Redesigning an Antibody Fv Against a UPF0033 Domain-Containing Protein

The target is a UPF0033 domain-containing protein from Actinomycetota, and the binder is an antibody Fv made of a heavy-chain variable domain (HC) and a light-chain variable domain (LC). Every structure and every outcome described here was computed; nothing was measured, and whether any of these designs truly binds is unknown. Residues are numbered sequentially along each chain as shown, not by an antibody numbering scheme.

Target sequence: MSVLDCRGQRCPLPVIALARRLPEVEVGEVVRVLADDPAAANDIPAWCRMRGQEYLGATEVDGSPAFDVRRVS

Starting design: VH: QVQLVESGGGLIQPGGSLRLSCAASGFSIDDSFMSWVRQAPGKGLEWVSVISQFGHTSYADSVKGRFTISRDNSKNTLYLQMNSLRAEDTAVYYCARLDFIEVDKEYWGQGTLVTVSS VL: QSALTQPPSASGSPGQSVTISCTGTSSGVGWYNYVSWYQQHPGKAPKLMIYEVSKRPSGVPDRFSGSKSGNTASLTVSGLQAEDEADYYCSSMGKTEPMLVFGGGTKLTVL

Modelled complex:
């Protein structure tokens, strides 16, 4: 699992960071995005649908919102 | 073929307002990050604003609160509403597809001149 | 003032190589490998020459190359030709607002 810390970043920056990190991991690996801008909860799943990547869901890690994405392609 | 055509520039007095338009063809603006970039005469490039495909906007500090970026997806057109114009806003304003993810699919218009002078 | 520092000018003779530097302190130069270089001739829109530090768009000759070391990116123009005389700008993505930052520009003169 790769962790991407985007706390303190306003949208759309967390999605840009995710999109640029995802090619750096192997297919099948999960990227966990930490983001505290409330818009990230909508933006990250929408980006996954647009790009054909797998959104695994939201969770909380040490009090921070987290969003899990699996690289499919 | 991708094309971006800016319009709406002109001469305006300080304190005035202008709306710039950028008609896009060859791609859909709702799938892209769209930006305004300006260049004062004899000076360098300055990023002004962006609107994401999700509708989120961001602005340079120098224009925040005075300029509003928007789009009309049905017309495939980007806008920049410029209020409370100042002499330092005098520049050529470029419309650009500056995609932070698909960076090689970048396109620029030819610019429209805004002159803010008494 | 720009957060990306470029020399204001550079020069070289036809056939030579010139390197233009772009140094950031808090920009994205060392972040996400987001560095672009633009060529601008007078009266024209900027043209993308290099993206993602070192990649060339289709149609850009391979005598244009880019690199990065730490917070400094470099554009190298080899085999200088008269048409290379232009202004050159670097850009990078910010970690916060503003999202995009340009360098102050370098005027390249071909002697």
């Amino acid at each position: 699992m790769s962790v991407l810390d985007c706390r303190g970043q306003r949208c759309p920056l967390p999605v840009i960071a995710l999109a640029r990190r995802l090619p750096e991991v192997e297919v099948g690996e999960v990227v966990r995005v930490l983001a505290d801008d409330p818009a990230a909860a909508n933006d990250i799943p929408a980006w996954c649908r647009m790009r054909g990547q797998e959104y695994l869901g939201a969770t909380e890690v040490d009090g921070s919102p987290a969003f899990d994405v699996r690289r499919v392609s | 073929q991708v094309q971006l055509v800016e319009s709406g520039g002109g001469l305006i007095q300080p304190g005035g307002s202008l709306r710039l338009s950028c008609a896009a063809s060859g791609f859909s603006i709702d799938d892209s990050f769209m930006s305004w970039v300006r260049q004062a005469p004899g000076k360098g490039l300055e990023w002004v604003s962006v609107i994401s495909q999700f509708g989120h906007t961001s602005y340079a500090d120098s224009v925040k609160g005075r300029f509003t970026i928007s789009r009309d997806n049905s017309k495939n057109t980007l806008y920049l509403q410029m209020n409370s114009l100042r002499a330092e806003d005098t520049a050529v304003y470029y419309c650009a597809r500056l995609d932070f993810i698909e960076v090689d699919k970048e396109y620029w218009g030819q610019g429209t001149l805004v002159t803010v002078s008494s | 003032q720009s957060a990306l520092t470029q020399p204001p000018s550079a020069s070289g003779s036809p056939g030579q190589s010139v390197t233009i530097s772009c140094t950031g302190t808090s920009s994205g130069v060392g972040w996400y490998n987001y560095v672009s270089w633009y060529q601008q001739h007078p009266g024209k829109a900027p043209k993308l020459m290099i993206y993602e530090v070192s990649k060339r768009p289709s149609g850009v000759p391979d005598r244009f190359s880019g690199s990065k070391s730490g917070n400094t990116a470099s554009l190298t123009v080899s085999g200088l030709q008269a048409e290379d005389e232009a202004d050159y700008y670097c850009s990078s993505m910010g970690k916060t607002e503003p999202m995009l930052v340009f360098g102050g520009g370098t005027k390249l003169t071909v002697l």

In its modelled pose, the starting design sat over a loop of the target, Gly8 to Pro12, and the helical surface beside it. The heavy chain supplied much of the greasy contact. HC Phe54 lay among target Val15, Asp43, Ala46, Trp47 and Met50, while HC Phe33 rested against target Pro12 and Ile16. HC His56 touched target Cys11 and hydrogen-bonded to target Asp43. HC Phe100 covered target Ile16, and its backbone hydrogen-bonded to target Arg20. The light chain gathered around that same arginine: LC Tyr32 and LC Tyr34 lay against it, and LC Glu52 formed a salt bridge with it. LC Met93 touched target Ile16, and LC Met99 touched target Pro12 and Leu13. Each design below was compared with the parent sequence, meaning the best design up to that point, which at first was the starting design itself.

1. The first design combined three swaps: HC Val103 to Ala, LC Tyr32 to His and LC Thr96 to Asp. In the parent sequence, HC Val103 only grazed target Arg20 and LC Thr96 only grazed target Leu13. LC Tyr32 did more, lying against target Leu4, Ala17 and Arg20 and hydrogen-bonding to Arg20 through its backbone. Together the swaps were predicted to be tolerated, with binding about unchanged, and the starting design remained the parent sequence. Neither HC Ala103 nor LC His32 kept a lasting contact, and LC Trp31 and LC Met99 let go of target Gln9 and Pro12. In return, LC Asp96 touched target Gly8 and formed a backbone-to-backbone hydrogen bond with target Arg10, and LC Pro98 reached target Pro12. These gains may have offset the losses, but the three effects cannot be separated.

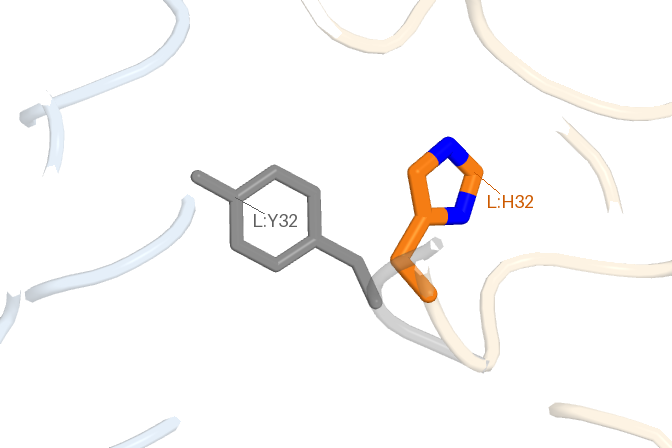
Close-up of LC Tyr32 to His, with the old binder laid onto the new pose, the old side chain in gray and the new one in orange; target residues would be blue, but none is close enough to be drawn. The close-ups each come from a single predicted structure, whose polar contacts are dashed; the text counts only contacts that most of the models share.

2. The next design made a single swap, HC Phe54 to Gly, removing the large aromatic side chain that had touched target Val15, Asp43, Ala46, Trp47 and Met50. Predicted binding was again about the same, so the parent sequence did not change. The modelled binder had shifted on the target, however. HC Gly54 now hydrogen-bonded to target Asp43 through its backbone, HC Ser52 also hydrogen-bonded to Asp43, and HC Asp99 formed a salt bridge with target Arg51. HC Phe33 moved from target Ile16 to Val15, and HC Ser52 left target Pro12. New polar contacts may have made up for the lost aromatic surface. Because the pose moved, the result says little about the value of Phe54 in the original one.

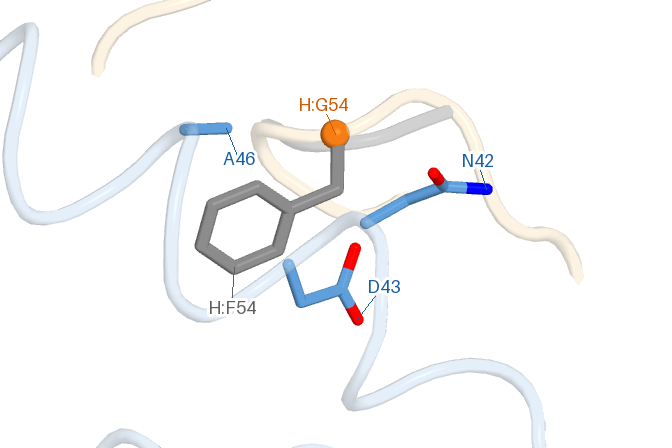
Close-up of HC Phe54 to Gly, with the old binder laid onto the new pose, near target Asn42, Asp43 and Ala46.

3. LC Met93 to Glu replaced an uncharged side chain, which had rested against target Ile16, with an acidic one. This design was predicted to bind better than the starting design and became the new parent sequence. LC Glu93 formed a salt bridge with target Arg20, while LC Glu52 gave up its own. Nearby, HC Ile101 reached target Ile16, LC Thr96 gained a backbone-to-backbone hydrogen bond with target Arg10, and LC Glu97 came to lie against Arg10. LC Met99 lost target Pro12. The likely reason for the gain is charge: a negative side chain suits a position beside a positive arginine.

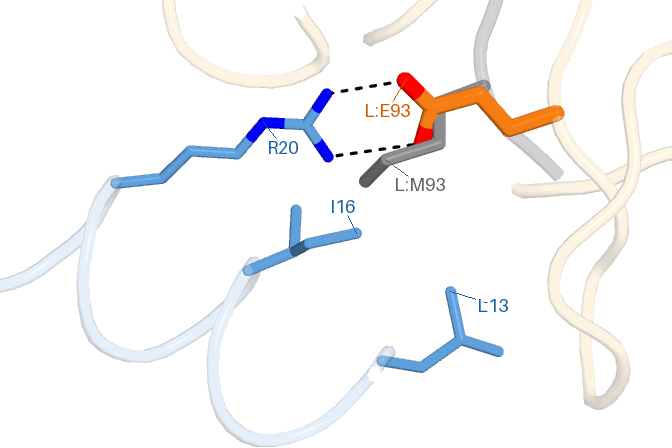
Close-up of LC Met93 to Glu near target Leu13, Ile16 and Arg20.

4. LC Thr96 to Ile was tried on the Glu93 parent sequence. The threonine's listed contact was the backbone-to-backbone hydrogen bond with target Arg10. The swap was predicted to be tolerated, without a clear change in either direction, and it was not carried forward. LC Ile96 kept the same hydrogen bond. Since that bond runs between backbones, it plausibly depends little on which of these two side chains is present.

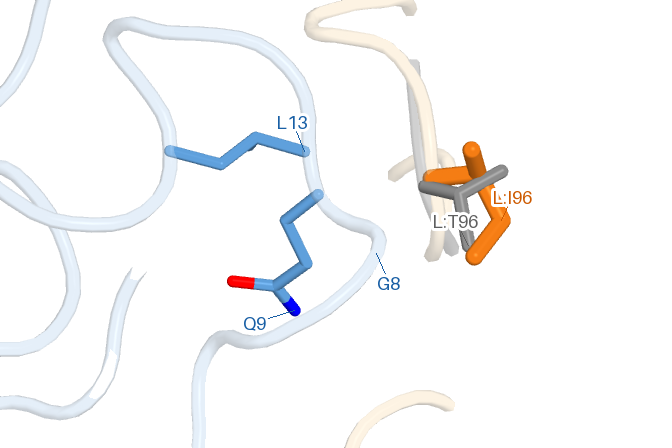
Close-up of LC Thr96 to Ile near target Gly8, Gln9 and Leu13.

5. LC Glu93 to Trp exchanged the acid that paired with target Arg20 for a large, uncharged aromatic. It was predicted to be damaging, and the parent sequence kept Glu93. LC Trp93 made no lasting contact with the target. LC Glu52 did come to rest against Arg20, and LC Pro98 touched target Cys11, but HC His56 lost its packing against target Cys11 and Asp43, and HC Ile101 lost target Ile16. Tryptophan cannot form the salt bridge, which probably accounts for at least part of the cost.

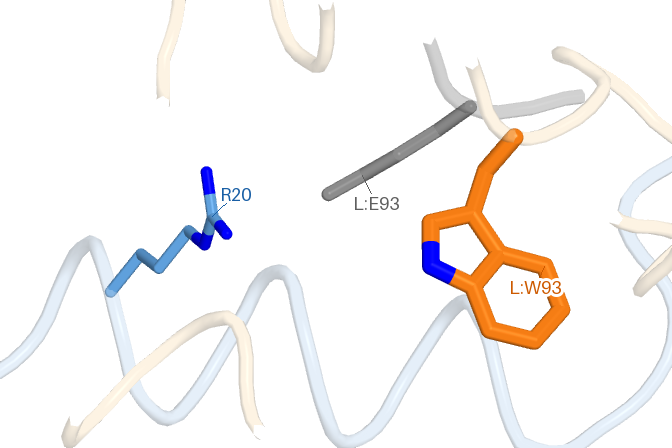
Close-up of LC Glu93 to Trp near target Arg20.

6. Three swaps came together here: HC Phe54 to Leu, LC Lys95 to Thr and LC Thr96 to Gly. HC Phe54 still touched its five target residues, LC Lys95 only grazed target Gln9 and Leu13, and LC Thr96 held its backbone hydrogen bond with target Arg10. The combination was predicted to bind worse and was set aside. HC Leu54 kept target Asp43, Ala46 and Met50 but lost Val15 and Trp47. The backbone bond to Arg10 passed to LC Thr95, leaving LC Gly96 with only glancing contact, and LC Met99 replaced LC Pro98 against target Pro12 and Leu13. Leucine's smaller, non-aromatic side chain may have filled the helical site less well, though no single swap can be blamed from this design.

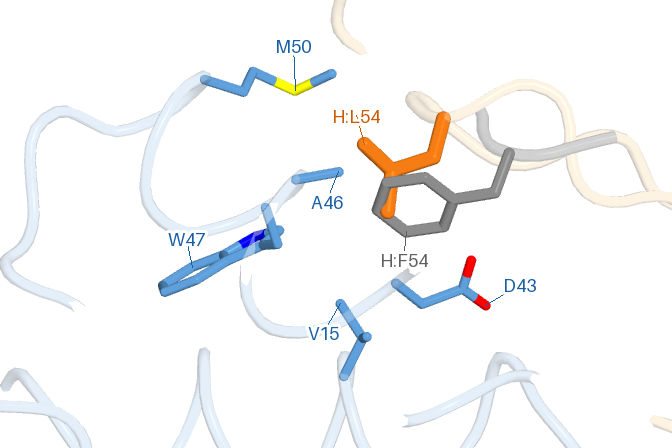
Close-up of HC Phe54 to Leu near target Val15, Asp43, Ala46, Trp47 and Met50.

7. HC Phe54 to Leu and LC Lys95 to Thr appeared again, this time with HC Phe100 to Tyr. In the parent sequence, HC Phe100 covered target Ile16 and hydrogen-bonded to target Arg20 through its backbone. This design was predicted to bind far worse, and the parent sequence stood. The model could not place the binder on the target with confidence, so there are no new contacts to interpret. The large loss belongs to the combination, and its cause remains open.

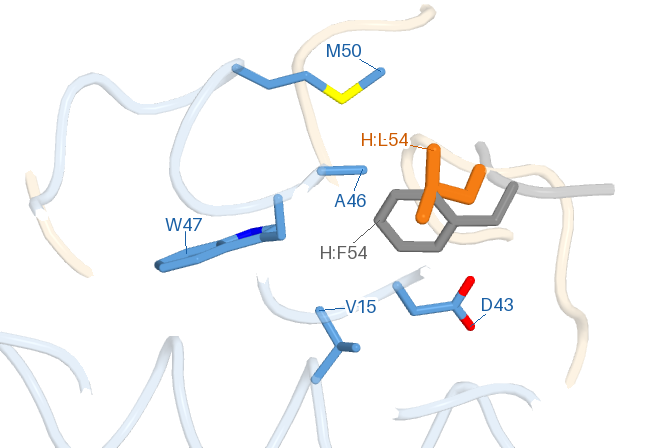
Close-up of HC Phe54 to Leu near target Val15, Asp43, Ala46, Trp47 and Met50.

8. HC Thr57 to Ile changed a residue whose backbone hydrogen-bonded to target Arg10. Predicted binding held level, and the parent sequence was kept. HC Ile57 made no lasting contact with the target. The lost hydrogen bond therefore seems to have added little, perhaps because LC Thr96 and LC Glu97 also engaged Arg10.

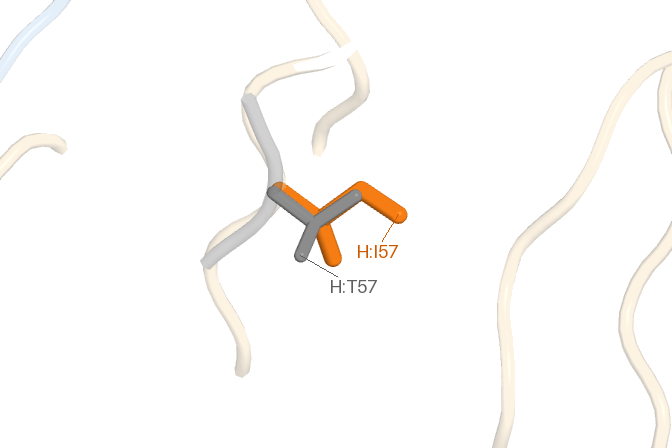
Close-up of HC Thr57 to Ile, with no target residue close enough to be drawn.

9. HC Asp30 to Leu replaced an acidic side chain at the edge of the interface, where it only brushed target Met50. The swap was predicted to be tolerated, and the parent sequence stayed as it was. HC Leu30 had the same slight contact with Met50, while HC Ile101 lost its contact with target Ile16. A side chain so lightly engaged probably has little influence on binding, whether charged or greasy.

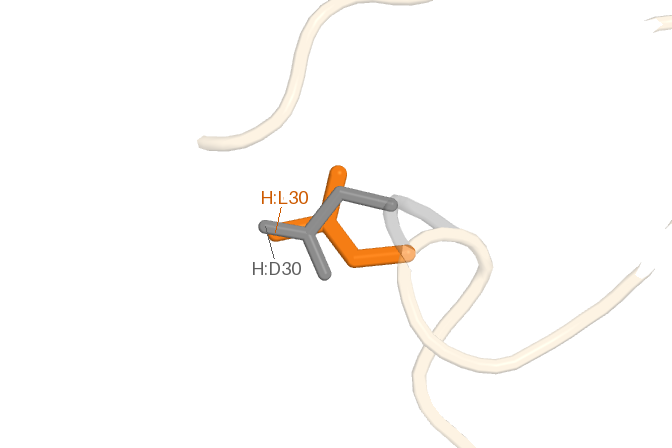
Close-up of HC Asp30 to Leu, with no target residue close enough to be drawn.

10. LC Tyr34 to Trp enlarged an aromatic side chain that lay against target Arg20. No real change in binding was predicted, and tyrosine remained in the parent sequence. LC Trp34 still lay against Arg20. The added size seems to have brought no further useful contact.

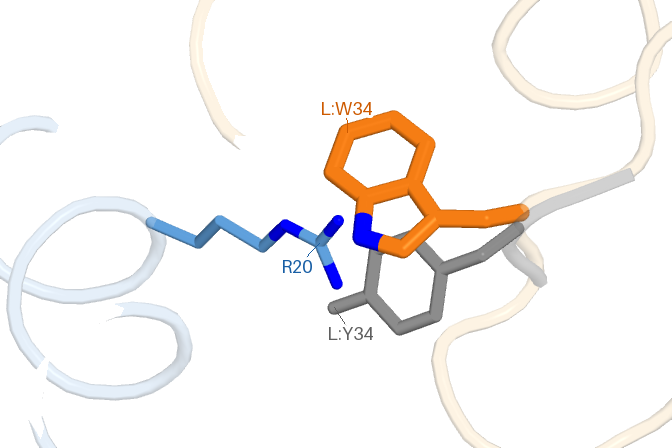
Close-up of LC Tyr34 to Trp near target Arg20.

11. LC Lys95 to Thr, seen earlier only in combinations, was now tested alone. The lysine grazed target Gln9 and Leu13. Its replacement was predicted to be neither advantageous nor damaging, and the parent sequence was retained. LC Thr95 grazed the same two residues. The lysine's positive charge therefore appears to matter little here, and this swap by itself does not account for the losses of designs 6 and 7.

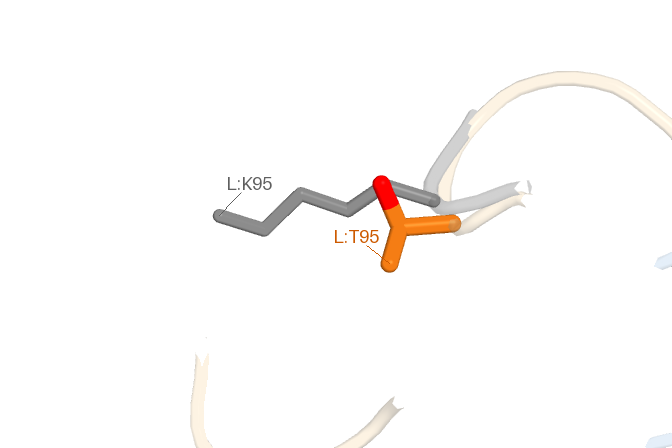
Close-up of LC Lys95 to Thr, with no target residue close enough to be drawn.

12. LC Pro98 to Ile replaced a proline that touched target Arg10, Pro12 and Leu13. It was predicted to be advantageous, and the parent sequence now carried LC Ile98 alongside LC Glu93. The contacts do not explain the gain: LC Ile98 kept only target Pro12. Isoleucine is greasy enough to suit that proline, but so was the residue it replaced.

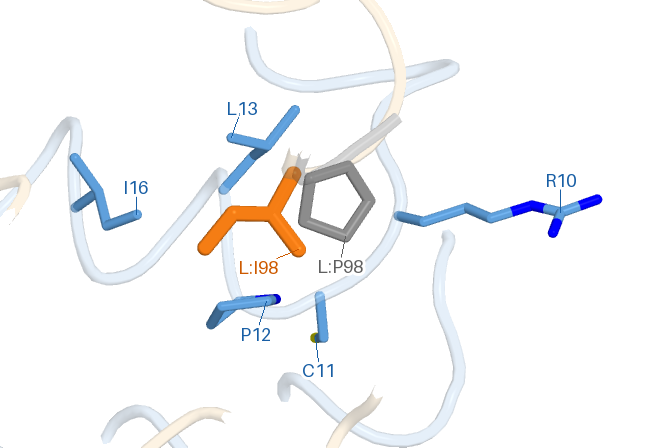
Close-up of LC Pro98 to Ile near target Arg10, Cys11, Pro12, Leu13 and Ile16.

13. This design joined HC Phe33 to His, HC Phe54 to Ile and LC Tyr34 to Met. HC Phe33 rested against target Pro12 and Ile16, HC Phe54 against its five-residue helical site, and LC Tyr34 against target Arg20. The set was predicted to bind worse, leaving the parent sequence in place. HC His33 only grazed Ile16. HC Ile54 touched target Pro12, Val15 and Asp43 but lost Ala46, Trp47 and Met50, and HC Ile101 lost Ile16. LC Met34 stayed against Arg20, and HC Gln53 gained a hydrogen bond to target Trp47. Reduced aromatic contact from the heavy chain is a plausible cause, but the swaps were not separated.

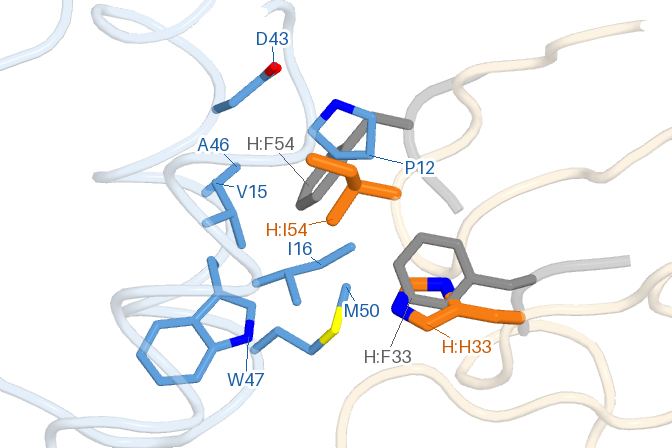
Close-up of HC Phe54 to Ile and HC Phe33 to His near target Pro12, Val15, Ile16, Asp43, Ala46, Trp47 and Met50.

14. LC Tyr34 to Phe removed only the hydroxyl group from the ring against target Arg20. Binding was predicted to be about the same, and the parent sequence kept its tyrosine. LC Phe34 still lay against the arginine. The hydroxyl is thus unlikely to contribute much.

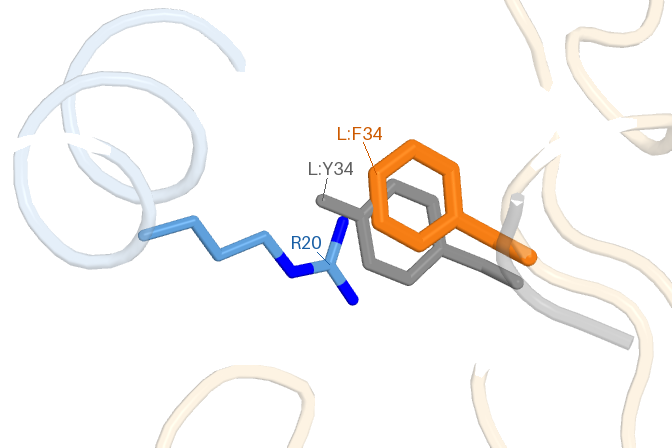
Close-up of LC Tyr34 to Phe near target Arg20.

15. LC Tyr34 to Phe returned with two further swaps, LC Glu93 to Ser and LC Gly94 to Ala. LC Glu93 held the salt bridge with target Arg20, and LC Gly94 only grazed target Leu13. The design was predicted to be strongly damaging, and the parent sequence was unchanged. LC Phe34 remained against Arg20, but LC Ser93 and LC Ala94 made no lasting contact. LC Glu52 took up a salt bridge with Arg20, which evidently did not rescue the design. Loss of the charge at position 93 is the likeliest contributor, although LC Gly94 to Ala was never tested alone.

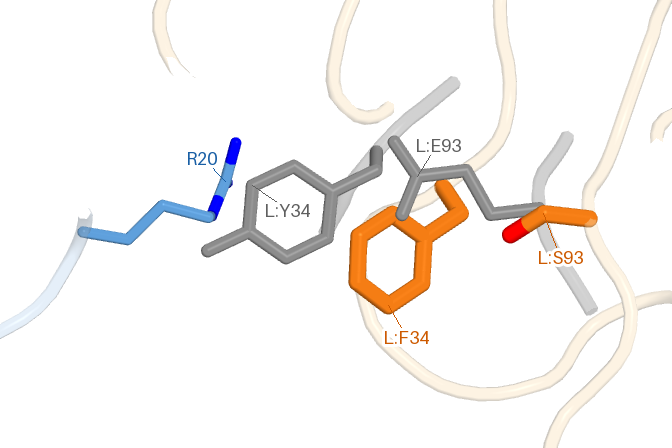
Close-up of LC Tyr34 to Phe and LC Glu93 to Ser near target Arg20.

16. Three swaps were made together: HC Ser52 to Asp, HC Gln53 to Phe and LC Thr96 to Ile. HC Ser52 touched target Pro12, HC Gln53 only skimmed target Trp47 and Met50, and LC Thr96 had its backbone hydrogen bond with target Arg10. The design was predicted to bind better, and all three swaps entered the parent sequence. HC Phe53 now lay firmly against Trp47 and Met50, HC Asp52 kept Pro12, and LC Ile96 kept its backbone bond. Some contacts went: HC Phe33 and HC His56 left Pro12, and HC Phe54 left Met50. The extra aromatic surface of HC Phe53 may have helped, but credit must be shared among the three.

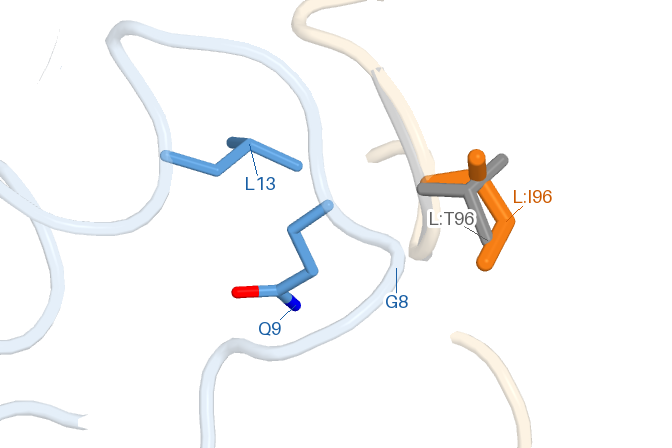
Close-up of LC Thr96 to Ile near target Gly8, Gln9 and Leu13.

17. HC Asp52 to Ser, HC Phe54 to Leu and LC Ile96 to Gly were combined on this new parent sequence. HC Asp52 touched target Pro12, HC Phe54 touched Val15, Asp43, Ala46 and Trp47, and LC Ile96 bonded to Arg10 through its backbone. The outcome was predicted to be far worse, and none of the swaps was kept. HC Ser52 still met Pro12 and LC Gly96 still bonded to Arg10, but HC Leu54 touched only Asp43, and LC Lys95 lost a backbone hydrogen bond to target Gln9. The shrunken contact at position 54 is the most visible change, though the design does not prove it was the cause.

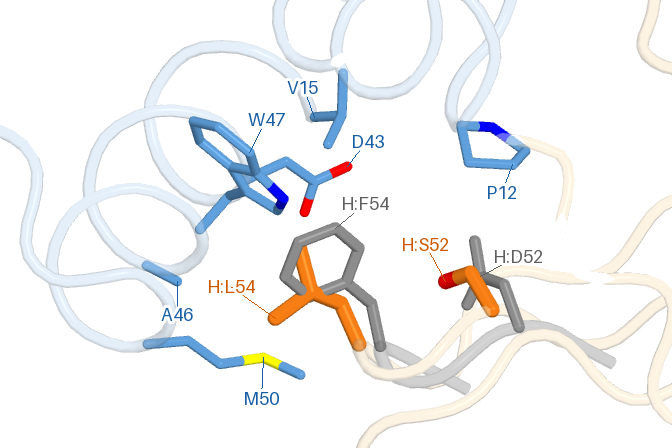
Close-up of HC Phe54 to Leu and HC Asp52 to Ser near target Pro12, Val15, Asp43, Ala46, Trp47 and Met50.

18. HC Glu106 to Asp shortened an acidic side chain that had no lasting contact with the target. It was predicted to be tolerated, with binding about level, and the parent sequence was left alone. HC Asp106 made no lasting contact either. With the charge preserved and the target out of reach, little change would be expected.

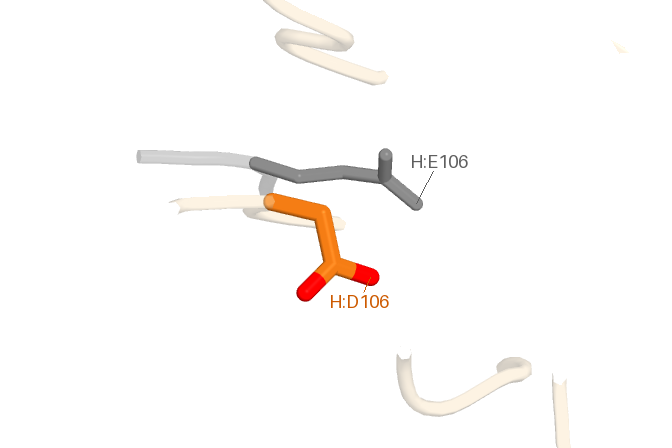
Close-up of HC Glu106 to Asp, with no target residue close enough to be drawn.

The best design overall was therefore the sixteenth, which differs from the start by HC Ser52 to Asp, HC Gln53 to Phe, LC Met93 to Glu, LC Thr96 to Ile and LC Pro98 to Ile. It is predicted to bind far better than the starting design.

Final design: VH: QVQLVESGGGLIQPGGSLRLSCAASGFSIDDSFMSWVRQAPGKGLEWVSVIDFFGHTSYADSVKGRFTISRDNSKNTLYLQMNSLRAEDTAVYYCARLDFIEVDKEYWGQGTLVTVSS VL: QSALTQPPSASGSPGQSVTISCTGTSSGVGWYNYVSWYQQHPGKAPKLMIYEVSKRPSGVPDRFSGSKSGNTASLTVSGLQAEDEADYYCSSEGKIEIMLVFGGGTKLTVL

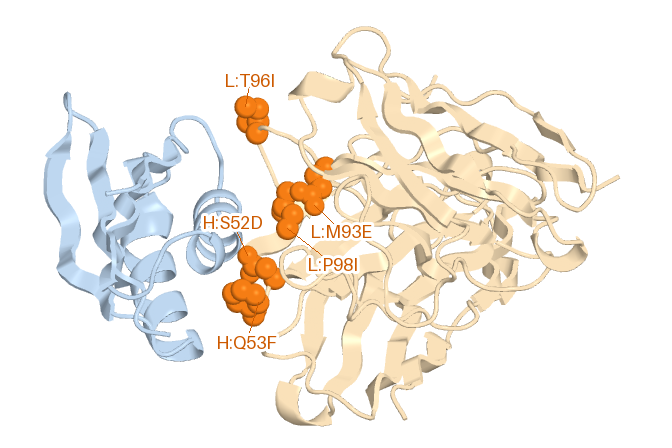
The whole final complex, with the target in pale blue, the binder in pale orange and the side chains that differ from the start shown as orange spheres.

What this target wants from a binder, as far as the predictions go, is an acid for its arginine and aromatic surface for its helices. The clearest lesson is at LC position 93. Glutamate there, facing target Arg20, was favored over methionine and tryptophan in single swaps, and serine appeared only in a design that did far worse. The predictions favor keeping that negative charge and avoiding uncharged replacements.

On the heavy chain, Phe54 covers target Val15, Asp43, Ala46 and Trp47, with Phe53 beside it on Trp47 and Met50. Leucine or isoleucine at position 54 appeared only in designs that fared worse, always with other swaps. Glycine was tolerated in the starting design, but with a shifted pose. Keeping phenylalanine is therefore the cautious choice, not a proven need. Phe53 arrived in a favorable combination, as did Asp52, so neither has been shown to help alone. HC Phe33 and HC Phe100, both against target Ile16, were replaced only in losing combinations and are also best left in place.

At LC position 98, isoleucine was favored over proline, for reasons the contacts do not reveal. LC position 96 offers target Arg10 a backbone bond; threonine and isoleucine served about equally when compared directly, while glycine appeared only in losing combinations. LC position 34 needs bulk against Arg20 but is not particular about which aromatic provides it, and LC position 95 accepted threonine in place of lysine. Positions that barely meet the target, such as HC 30 and HC 106, offered little to gain. The predictions favor spending changes where a side chain can meet Arg20 or the surface around Trp47 and Met50, and testing combined swaps singly before trusting any one of them.